# Substitutions in a minibinder against an anti-sigma factor antagonist

The target is an anti-sigma factor antagonist from Thermomonosporaceae.

Target sequence: MDFAIAHHLEGEIAVVEVSGWIEISSAPQLRDTLIGLIDEGHLHLVLDLSPAVFLDSTGLGVLVGLLHRLRSRDGSLAIAGAKGRVYQTFQVSQLTQILTLTDTVEDAIVAVNTGVASTSSPLGERD

Starting binder sequence: PNDNDFDLFGDDIEEMLAAAFSLIREQLKKNGASEENLEKLEKLREYFMKEMRKEKDLEFDQNEFLDRLFEALKKFLEEIQ

This is the structural model for those sequences.
């Protein structure tokens, strides 16, 4: 399976579809594409990994670095649709403590929007 | 600046390592982790920083290094639960 990456916009959020194998040979293209989106002003990203087949530690490293870069700019990242071996990679690494994973792109969009709302409006107190 | 860009095959691993430990440390603090567990995390970070820097002069397999890192983080996080 060949690596491929494409994106579209859902409002202010860039939804990035990643297919195929995410590993050392494809990780630079993944990183460069995502940084390019950030440079274009997209600070709220959803990675749709539903078409992804394989993810290794190099791919995880790219995602961790991306999250850190986004947070330093008050942005956000959510990862949608990871299944099978790809989901297991996130689960066994226990990076779900720092990476937001959802079943669907719609849920990831909600998660990213919730982060934006919390940052820009502290009136979310429920006391 | 240009110096803040990183490369997955060079200094990017050092910066990614720092990022991973920073993100995990902040999450553990939010979750109320003990000072002992935060110190264990810091010692793990120091270990991997030293290993990465030692291996720069050898045939360095970035994927194998990251496998060891994430496996160690997994074991640490499982132990403190």
């Amino acid at each position: 399976m060949d690596f491929a990456i494409a994106h579209h916009l859902e409002g202010e959020i860039a939804v990035v579809e990643v297919s195929g194998w995410i590993e050392i040979s494809s990780a630079p293209q993944l990183r460069d594409t995502l940084i390019g989106l950030i440079d274009e002003g997209h600070l709220h990203l959803v990675l749709d990994l539903s078409p992804a087949v394989f993810l290794d530690s190099t791919g995880l490293g790219v995602l961790v670095g991306l999250l850190h870069r986004l947070r330093s700019r008050d942005g956000s990242l959510a990862i949608a649709g990871a299944k099978g071996r790809v989901y297991q990679t996130f689960q066994v690494s226990q990076l779900t403590q720092i990476l937001t994973l959802t079943d669907t792109v719609e849920d990831a969009i909600v998660a990213v929007n919730t982060g934006v709302a919390s940052t820009s409006s502290p009136l979310g107190e429920r006391d | 600046p240009n110096d803040n860009d990183f490369d997955l095959f060079g200094d990017d691993i050092e910066e990614m390592l720092a990022a991973a430990f920073s993100l995990i440390r902040e999450q553990l603090k939010k979750n109320g982790a003990s000072e002992e567990n935060l110190e264990k995390l810091e010692k793990l970070r120091e270990y991997f920083m030293k290993e990465m820097r030692k291996e720069k002069d050898l045939e360095f397999d970035q994927n194998e290094f990251l496998d060891r890192l994430f496996e160690a983080l997994k074991k640490f996080l499982e132990e403190i639960q």

All structures and binding effects here are computed predictions, and experiments might show something different.

## p.Phe6Trp, p.Phe9Val and p.Asp67Leu

In the starting binder, our first reference, Phe6 has no lasting target contact, Phe9 rests against target Ile24, and Asp67 hydrogen-bonds to target Ser57. Together, the substitutions are predicted to be damaging and are dropped. The variant cannot be placed reliably on the target. A smaller residue at position 9 or the loss of a hydrogen-bonding group at 67 could be responsible.

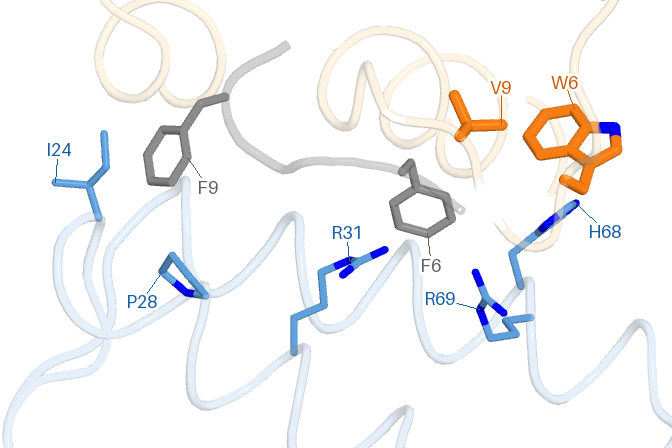
Substitutions p.Phe9Val and p.Phe6Trp are overlaid on the reference pose, with old side chains gray, new ones orange, and target residues, including Ile24, Pro28 and Arg31, blue. Here and below, any dashes link polar atoms that lie close in one sampled model; the description keeps to bonds found in a majority of the models.

## p.Leu8Asp, p.Ala19Leu, p.Ala20Asp and p.Ile24Tyr

Along binder helix 1, Leu8 contacts target Ala27, Pro28, Arg31 and Val62, Ala19 meets target His68, and Ala20 grazes target Val64. The binder's Ile24 has no steady partner. The result is a large predicted loss, with no dependable binding mode, and the reference stands. Charges beside nonpolar target residues may be costly, but no single substitution can be blamed.

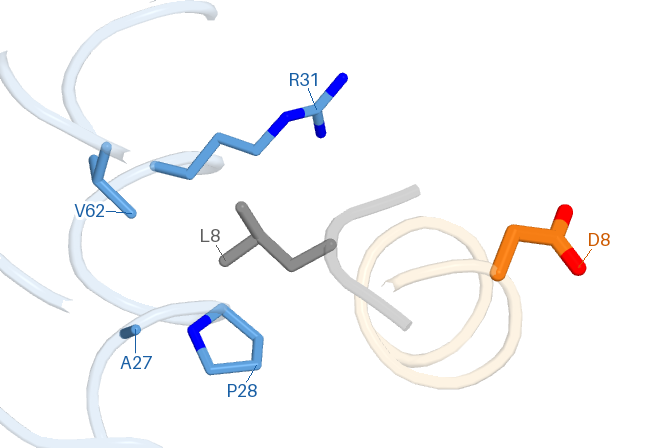
Substitution p.Leu8Asp is superimposed on the reference pose beside target Ala27, Pro28, Arg31 and Val62.

## p.Leu23Ala

Leu23, in binder helix 1, nestles among target Leu67, His68, Arg71 and Ile98. The alanine variant is expected to be a much weaker binder and is discarded. Its position on the target is uncertain. A methyl group probably cannot fill the space that leucine occupies between these side chains.

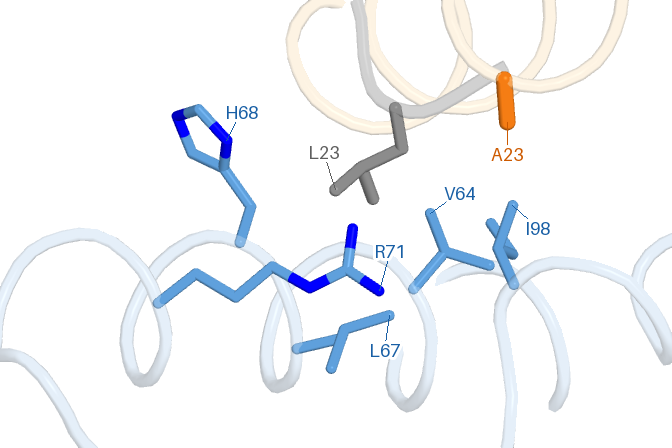
Substitution p.Leu23Ala is shown with target Val64, Leu67, His68, Arg71 and Ile98.

## p.Met52Leu

Met52 lies in binder helix 2 and makes no persistent target contact. Leucine is predicted to be tolerated, with no clear benefit, so the reference is unchanged. Leu52 also lacks a target partner, which may explain why this exchange of hydrophobic residues matters little.

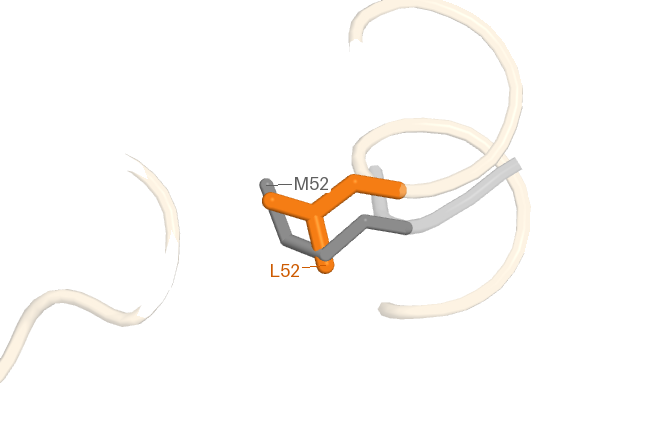
Substitution p.Met52Leu is shown with no target residue near enough to draw.

## p.Phe70Leu

Phe70, in binder helix 3, presses against target Ser57, Leu60 and Leu95. Leucine brings a predicted loss, and phenylalanine stays. No reliable bound arrangement emerges. Leucine preserves hydrophobicity but likely covers this patch less fully than a broad, flat ring.

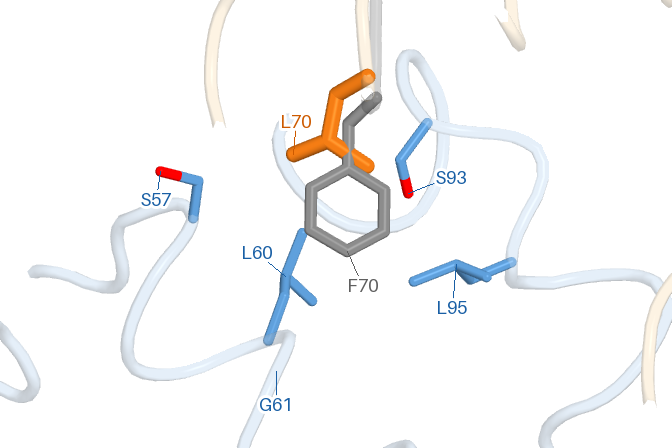
Substitution p.Phe70Leu appears among target Ser57, Leu60, Gly61, Ser93 and Leu95.

## p.Glu78Asp

Near the end of binder helix 3, Glu78 only brushes target Gln94. Shortening it is predicted to be tolerated but offers no advantage, and the reference keeps glutamate. Asp78 forms a hydrogen bond to target Gln94. Such a bond may add little when both partners could otherwise bond to water.

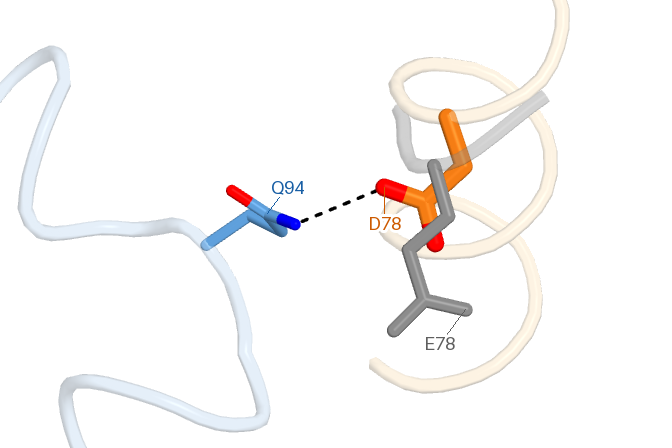
Substitution p.Glu78Asp is drawn beside target Gln94.

## p.Phe70His

Here histidine replaces the binder's phenyl ring against target Ser57, Leu60 and Leu95. It is predicted to be severely damaging and is not adopted. The complex is too uncertain to assign new contacts. Histidine is aromatic but smaller and more polar, and its poorer showing than leucine suggests that hydrophobicity matters more here than simply having a ring.

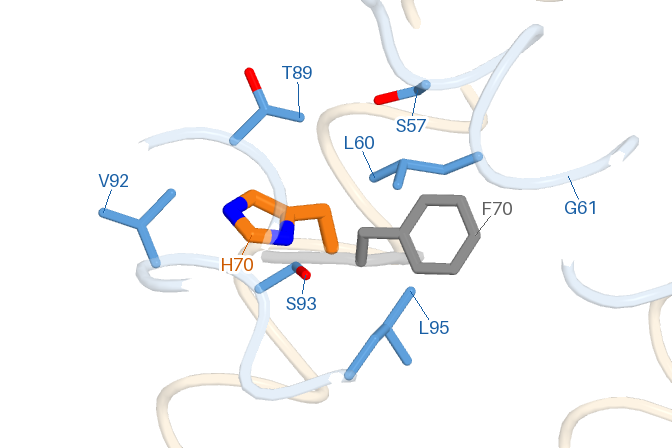
Substitution p.Phe70His is laid over the reference pose near target Ser57, Leu60, Val92 and Leu95.

## p.Phe9Tyr, p.Ala20Ile, p.Leu28Val and p.Phe70Ile

Binder Phe9 contacts target Ile24, Ala20 lightly meets target Val64, Leu28 has no regular partner, and Phe70 covers target Ser57, Leu60 and Leu95. This variant is expected to be a weaker binder and is set aside. It has no well-defined placement. The outcome resembles that of p.Phe70Leu, so losing the ring could account for it, although the other substitutions may contribute.

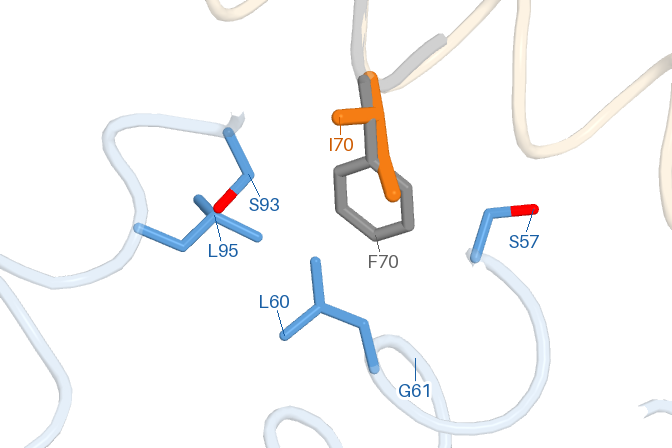
Substitution p.Phe70Ile is shown with target Ser57, Leu60, Gly61, Ser93 and Leu95.

## p.Phe70Gln

This variant puts an amide where binder Phe70 meets target Ser57, Leu60 and Leu95. The predicted loss is large, and the reference holds. Again, the bound geometry is unresolved. Both polar replacements fare worse than leucine, consistent with the target's leucines preferring a nonpolar neighbor.

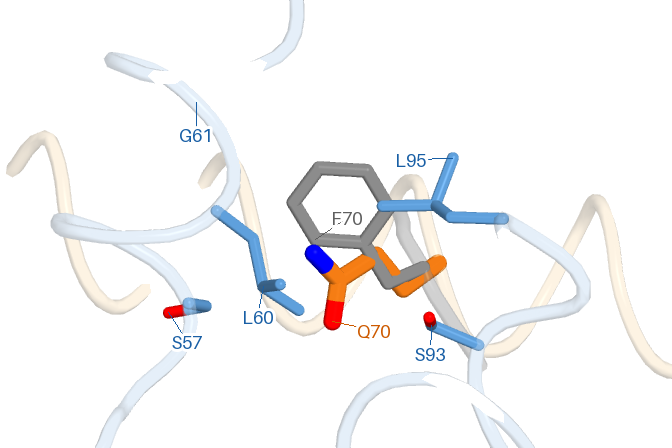
Substitution p.Phe70Gln appears beside target Ser57, Leu60, Gly61, Ser93 and Leu95.

## p.Ile24Val

The binder's Ile24, in helix 1, has no sustained contact with the target. Valine is predicted to be advantageous, and this variant becomes the reference.

Val24 just reaches target Ile98. Elsewhere, binder Phe9 gains contacts with target Ala27 and Thr58, and binder Asn63 adds a hydrogen bond to the backbone of target Thr58. Since valine's own contact is so light, the benefit may come from a small change in how the helices sit.

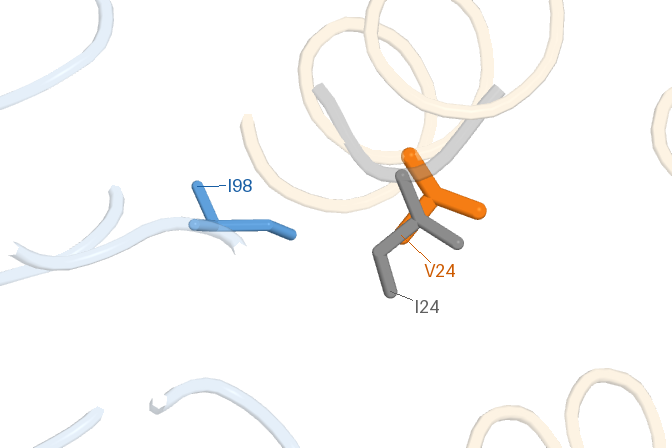
Binder substitution p.Ile24Val is drawn near target Ile98.

## p.Met52Leu, p.Asn63Val and p.Lys74Ala

Binder Met52 has no steady target partner. In binder helix 3, Asn63 hydrogen-bonds to target Thr58, including its backbone, while Lys74 skims target Val92 and Gln94. The combination yields a predicted gain, and all three substitutions enter the reference.

Val63 now lies against target Ile24 and Thr58, and Ala74 against target Ser93 and Gln94, while Leu52 remains without a partner. Binder Val24 settles onto target Ile98, and binder Asp12 loses its close packing with target Arg31. Snug nonpolar contact may outweigh the lost hydrogen bonds. Because p.Met52Leu alone is neutral, the other two are likelier contributors, but their effects cannot be separated.

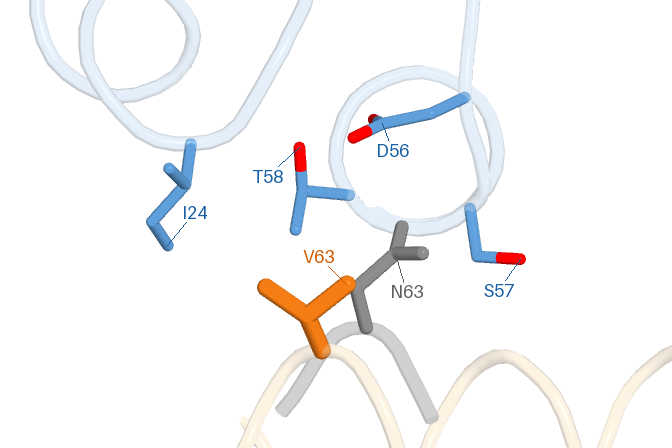
Substitution p.Asn63Val is shown with target Ile24, Asp56, Ser57 and Thr58.

## p.Asp12Gln

Asp12, in binder helix 1, forms a salt bridge with target Arg31. The glutamine variant is expected to be a stronger binder and takes over as the reference.

Gln12 rests against target Arg31, while binder Phe9 picks up contacts with target Ile24, Ala27 and Pro28. A longer, neutral side chain may fit the arginine better and let the nearby ring settle. Salt bridges carry a cost for stripping water from their charges, so removing one need not hurt.

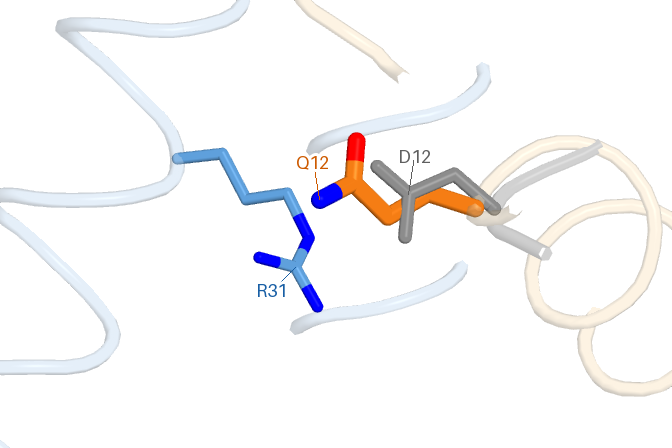
Substitution p.Asp12Gln appears next to target Arg31.

## p.Gln27Glu

Gln27, in binder helix 1, leans on target Ile98. Glutamate is predicted to be highly damaging, so the reference retains glutamine.

Glu27 makes only glancing contact with target Gln97. Binder Phe9 separates from target Ala27, Val63 from target Thr58, and Glu78 loses a hydrogen bond to target Gln94. As glutamine and glutamate are similar in shape, the likely problem is a negative charge beside the target's hydrophobic Ile98.

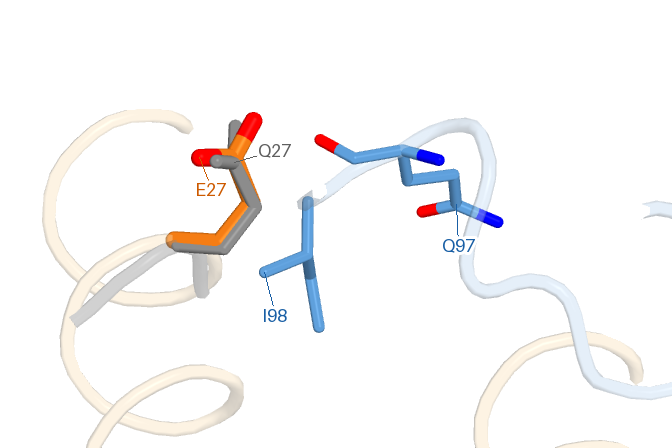
Substitution p.Gln27Glu is drawn with target Gln97 and Ile98.

## p.Ala19Tyr

Ala19, in binder helix 1, sits close against target Val64 and His68. Tyrosine causes a large predicted loss and is rejected. The variant has no trustworthy bound orientation. Alanine probably permits a close approach to the target helix that a bulky ring obstructs.

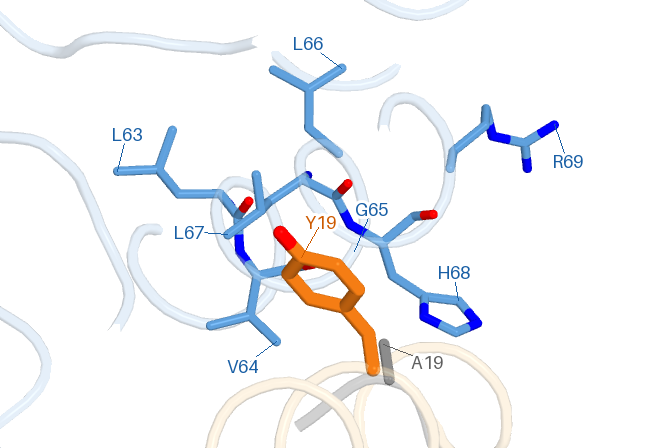
Substitution p.Ala19Tyr is overlaid on the reference pose beside target residues including Val64, Gly65 and His68.

## p.Phe9Tyr, p.Glu15Leu and p.Ala74Gln

Binder Phe9 touches target Ile24, Ala27, Pro28, Thr58 and Val62. Binder Glu15 forms a salt bridge with target Arg69, and Ala74 meets target Ser93. The variant is expected to be a far weaker binder, and none of its substitutions is kept.

Tyr9 retains only target Pro28, Leu15 has no stable partner, and Gln74 contacts target Val92 and Gln94. Binder Gln62 reaches target Ile24, but binder Gln27, Val63 and Glu78 lose packing with target Ile98, Thr58 and Gln94, respectively. Both a hydroxyl in a largely nonpolar patch and the missing salt bridge are plausible causes.

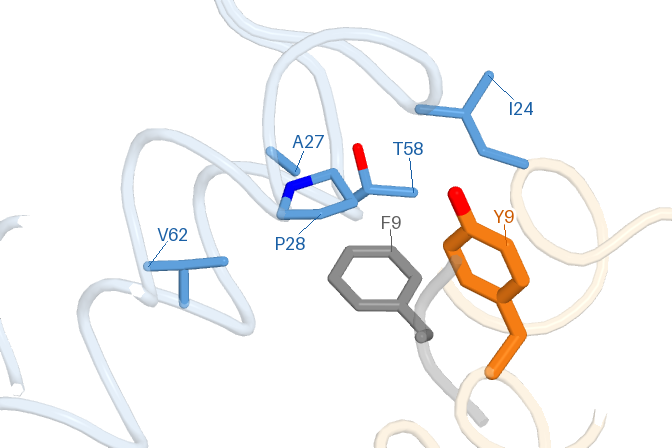
Substitution p.Phe9Tyr is shown among target Ile24, Ala27, Pro28, Thr58 and Val62.

## p.Asp5Val, p.Gln62Met and p.Leu66Asp

Binder Asp5 and Gln62 each graze target Ile24, while Leu66, in binder helix 3, covers target Ser57 and Thr58. This set is predicted to be strongly damaging and leaves the reference in place. No convincing complex is obtained. Burying a charge at position 66, near target Asp56, is a reasonable suspect, though it is not tested alone.

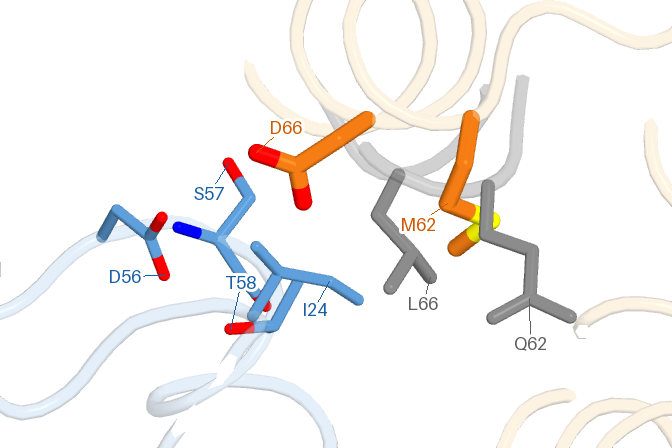
Substitutions p.Leu66Asp and p.Gln62Met are superimposed on the reference pose with target Ile24, Asp56, Ser57 and Thr58.

## p.Asp7Gly, p.Gln27His, p.Glu35Gln and p.Glu78Ile

Binder Asp7 and Glu35 have no lasting target contacts. Gln27 rests on target Ile98, and Glu78 both touches and hydrogen-bonds to target Gln94. The outcome is a predicted gain, and all four substitutions pass into the reference.

His27 keeps the contact with target Ile98 and adds packing and a hydrogen bond with target Gln97. Ile78 lies against target Gln94, while Gly7 and Gln35 remain unengaged. Binder Phe9 loses target Ile24 and Ala27, and Val63 loses target Thr58. A mostly neutral histidine may suit its mixed polar and nonpolar neighbors better than glutamate does. However, the variant also removes three negative charges, so the credit cannot be assigned to one position.

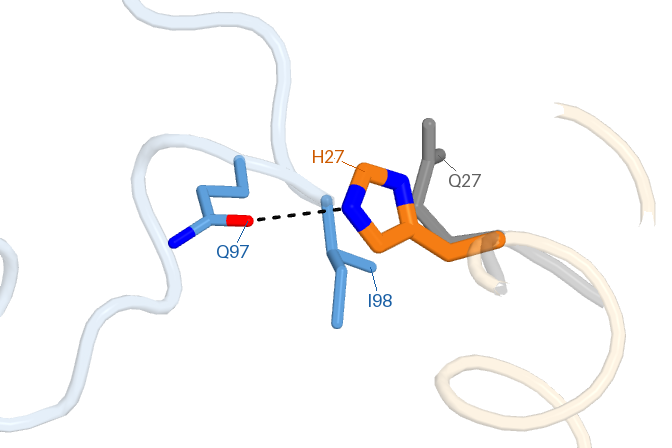
Substitution p.Gln27His appears beside target Gln97 and Ile98.

## p.Lys29Ile

Lys29, in binder helix 1, has no consistent target partner. Isoleucine is predicted to be tolerated, without a gain, and is not carried forward. It makes no steady contact either, suggesting that this position contributes little to recognition.

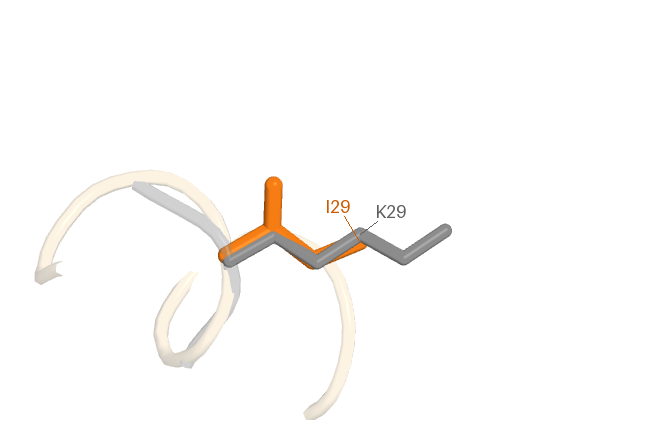
Substitution p.Lys29Ile is shown with no target residue within drawing distance.

## p.Ala19Asn, p.His27Phe and p.Phe70Val

Binder Ala19 meets target Val64 and His68. His27 contacts target Gln97 and Ile98, hydrogen-bonding to the former, and Phe70 spans target Ser57, Leu60, Gly61, Val64 and Leu95. Replacing all three gives a large predicted loss, and the reference stays. The binding mode becomes uncertain. Crowding at position 19, lost hydrogen bonding at 27 and reduced hydrophobic surface at 70 could each contribute.

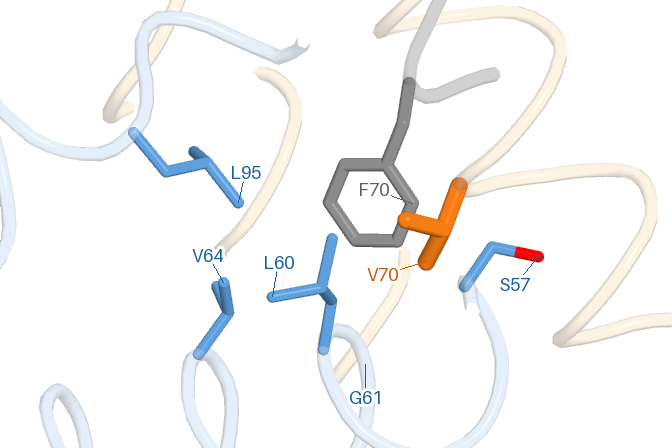
Substitution p.Phe70Val is drawn with target Ser57, Leu60, Gly61, Val64 and Leu95.

## The resulting design and what the predictions favor

The best design overall carries p.Asp7Gly, p.Asp12Gln, p.Ile24Val, p.Gln27His, p.Glu35Gln, p.Met52Leu, p.Asn63Val, p.Lys74Ala and p.Glu78Ile. It is expected to be a much stronger binder than the starting design, and its interface is modelled with confidence.

Final binder sequence: PNDNDFGLFGDQIEEMLAAAFSLVREHLKKNGASQENLEKLEKLREYFMKELRKEKDLEFDQVEFLDRLFEALAKFLIEIQ

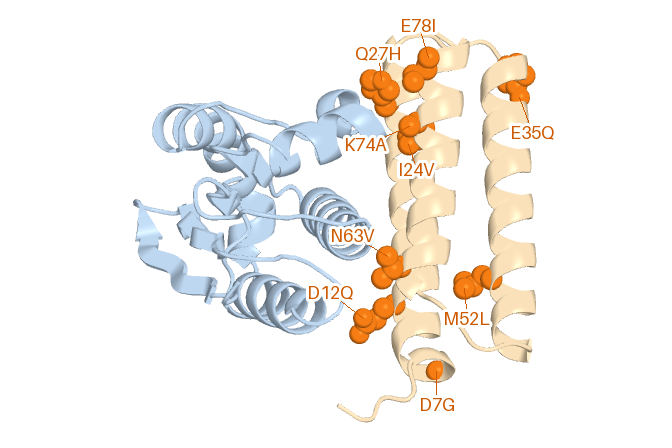
The whole final complex shows the target in pale blue and the binder in pale orange, with side chains that differ from the start as orange spheres.

The predictions favor two hydrophobic anchors on the binder: Leu23 against target Val64, Leu67, His68, Arg71 and Ile98, and Phe70 against the patch around target Leu60 and Leu95. They also favor a small residue at binder position 19, valine at 24, glutamine at 12 beside target Arg31, and an uncharged polar residue at 27 beside target Gln97 and Ile98.

Evidence from combined substitutions is less direct. It supports compact nonpolar residues at binder positions 63 and 74 and allows isoleucine at 78. It also suggests keeping binder Phe9 and Leu66, the hydrogen bond from Asp67 to target Ser57, and Glu15, which finally pairs with target Arg31 and Arg69.

The predictions argue most clearly against shrinking either anchor, making position 70 polar, adding a bulky ring at 19, or placing a negative charge at 27.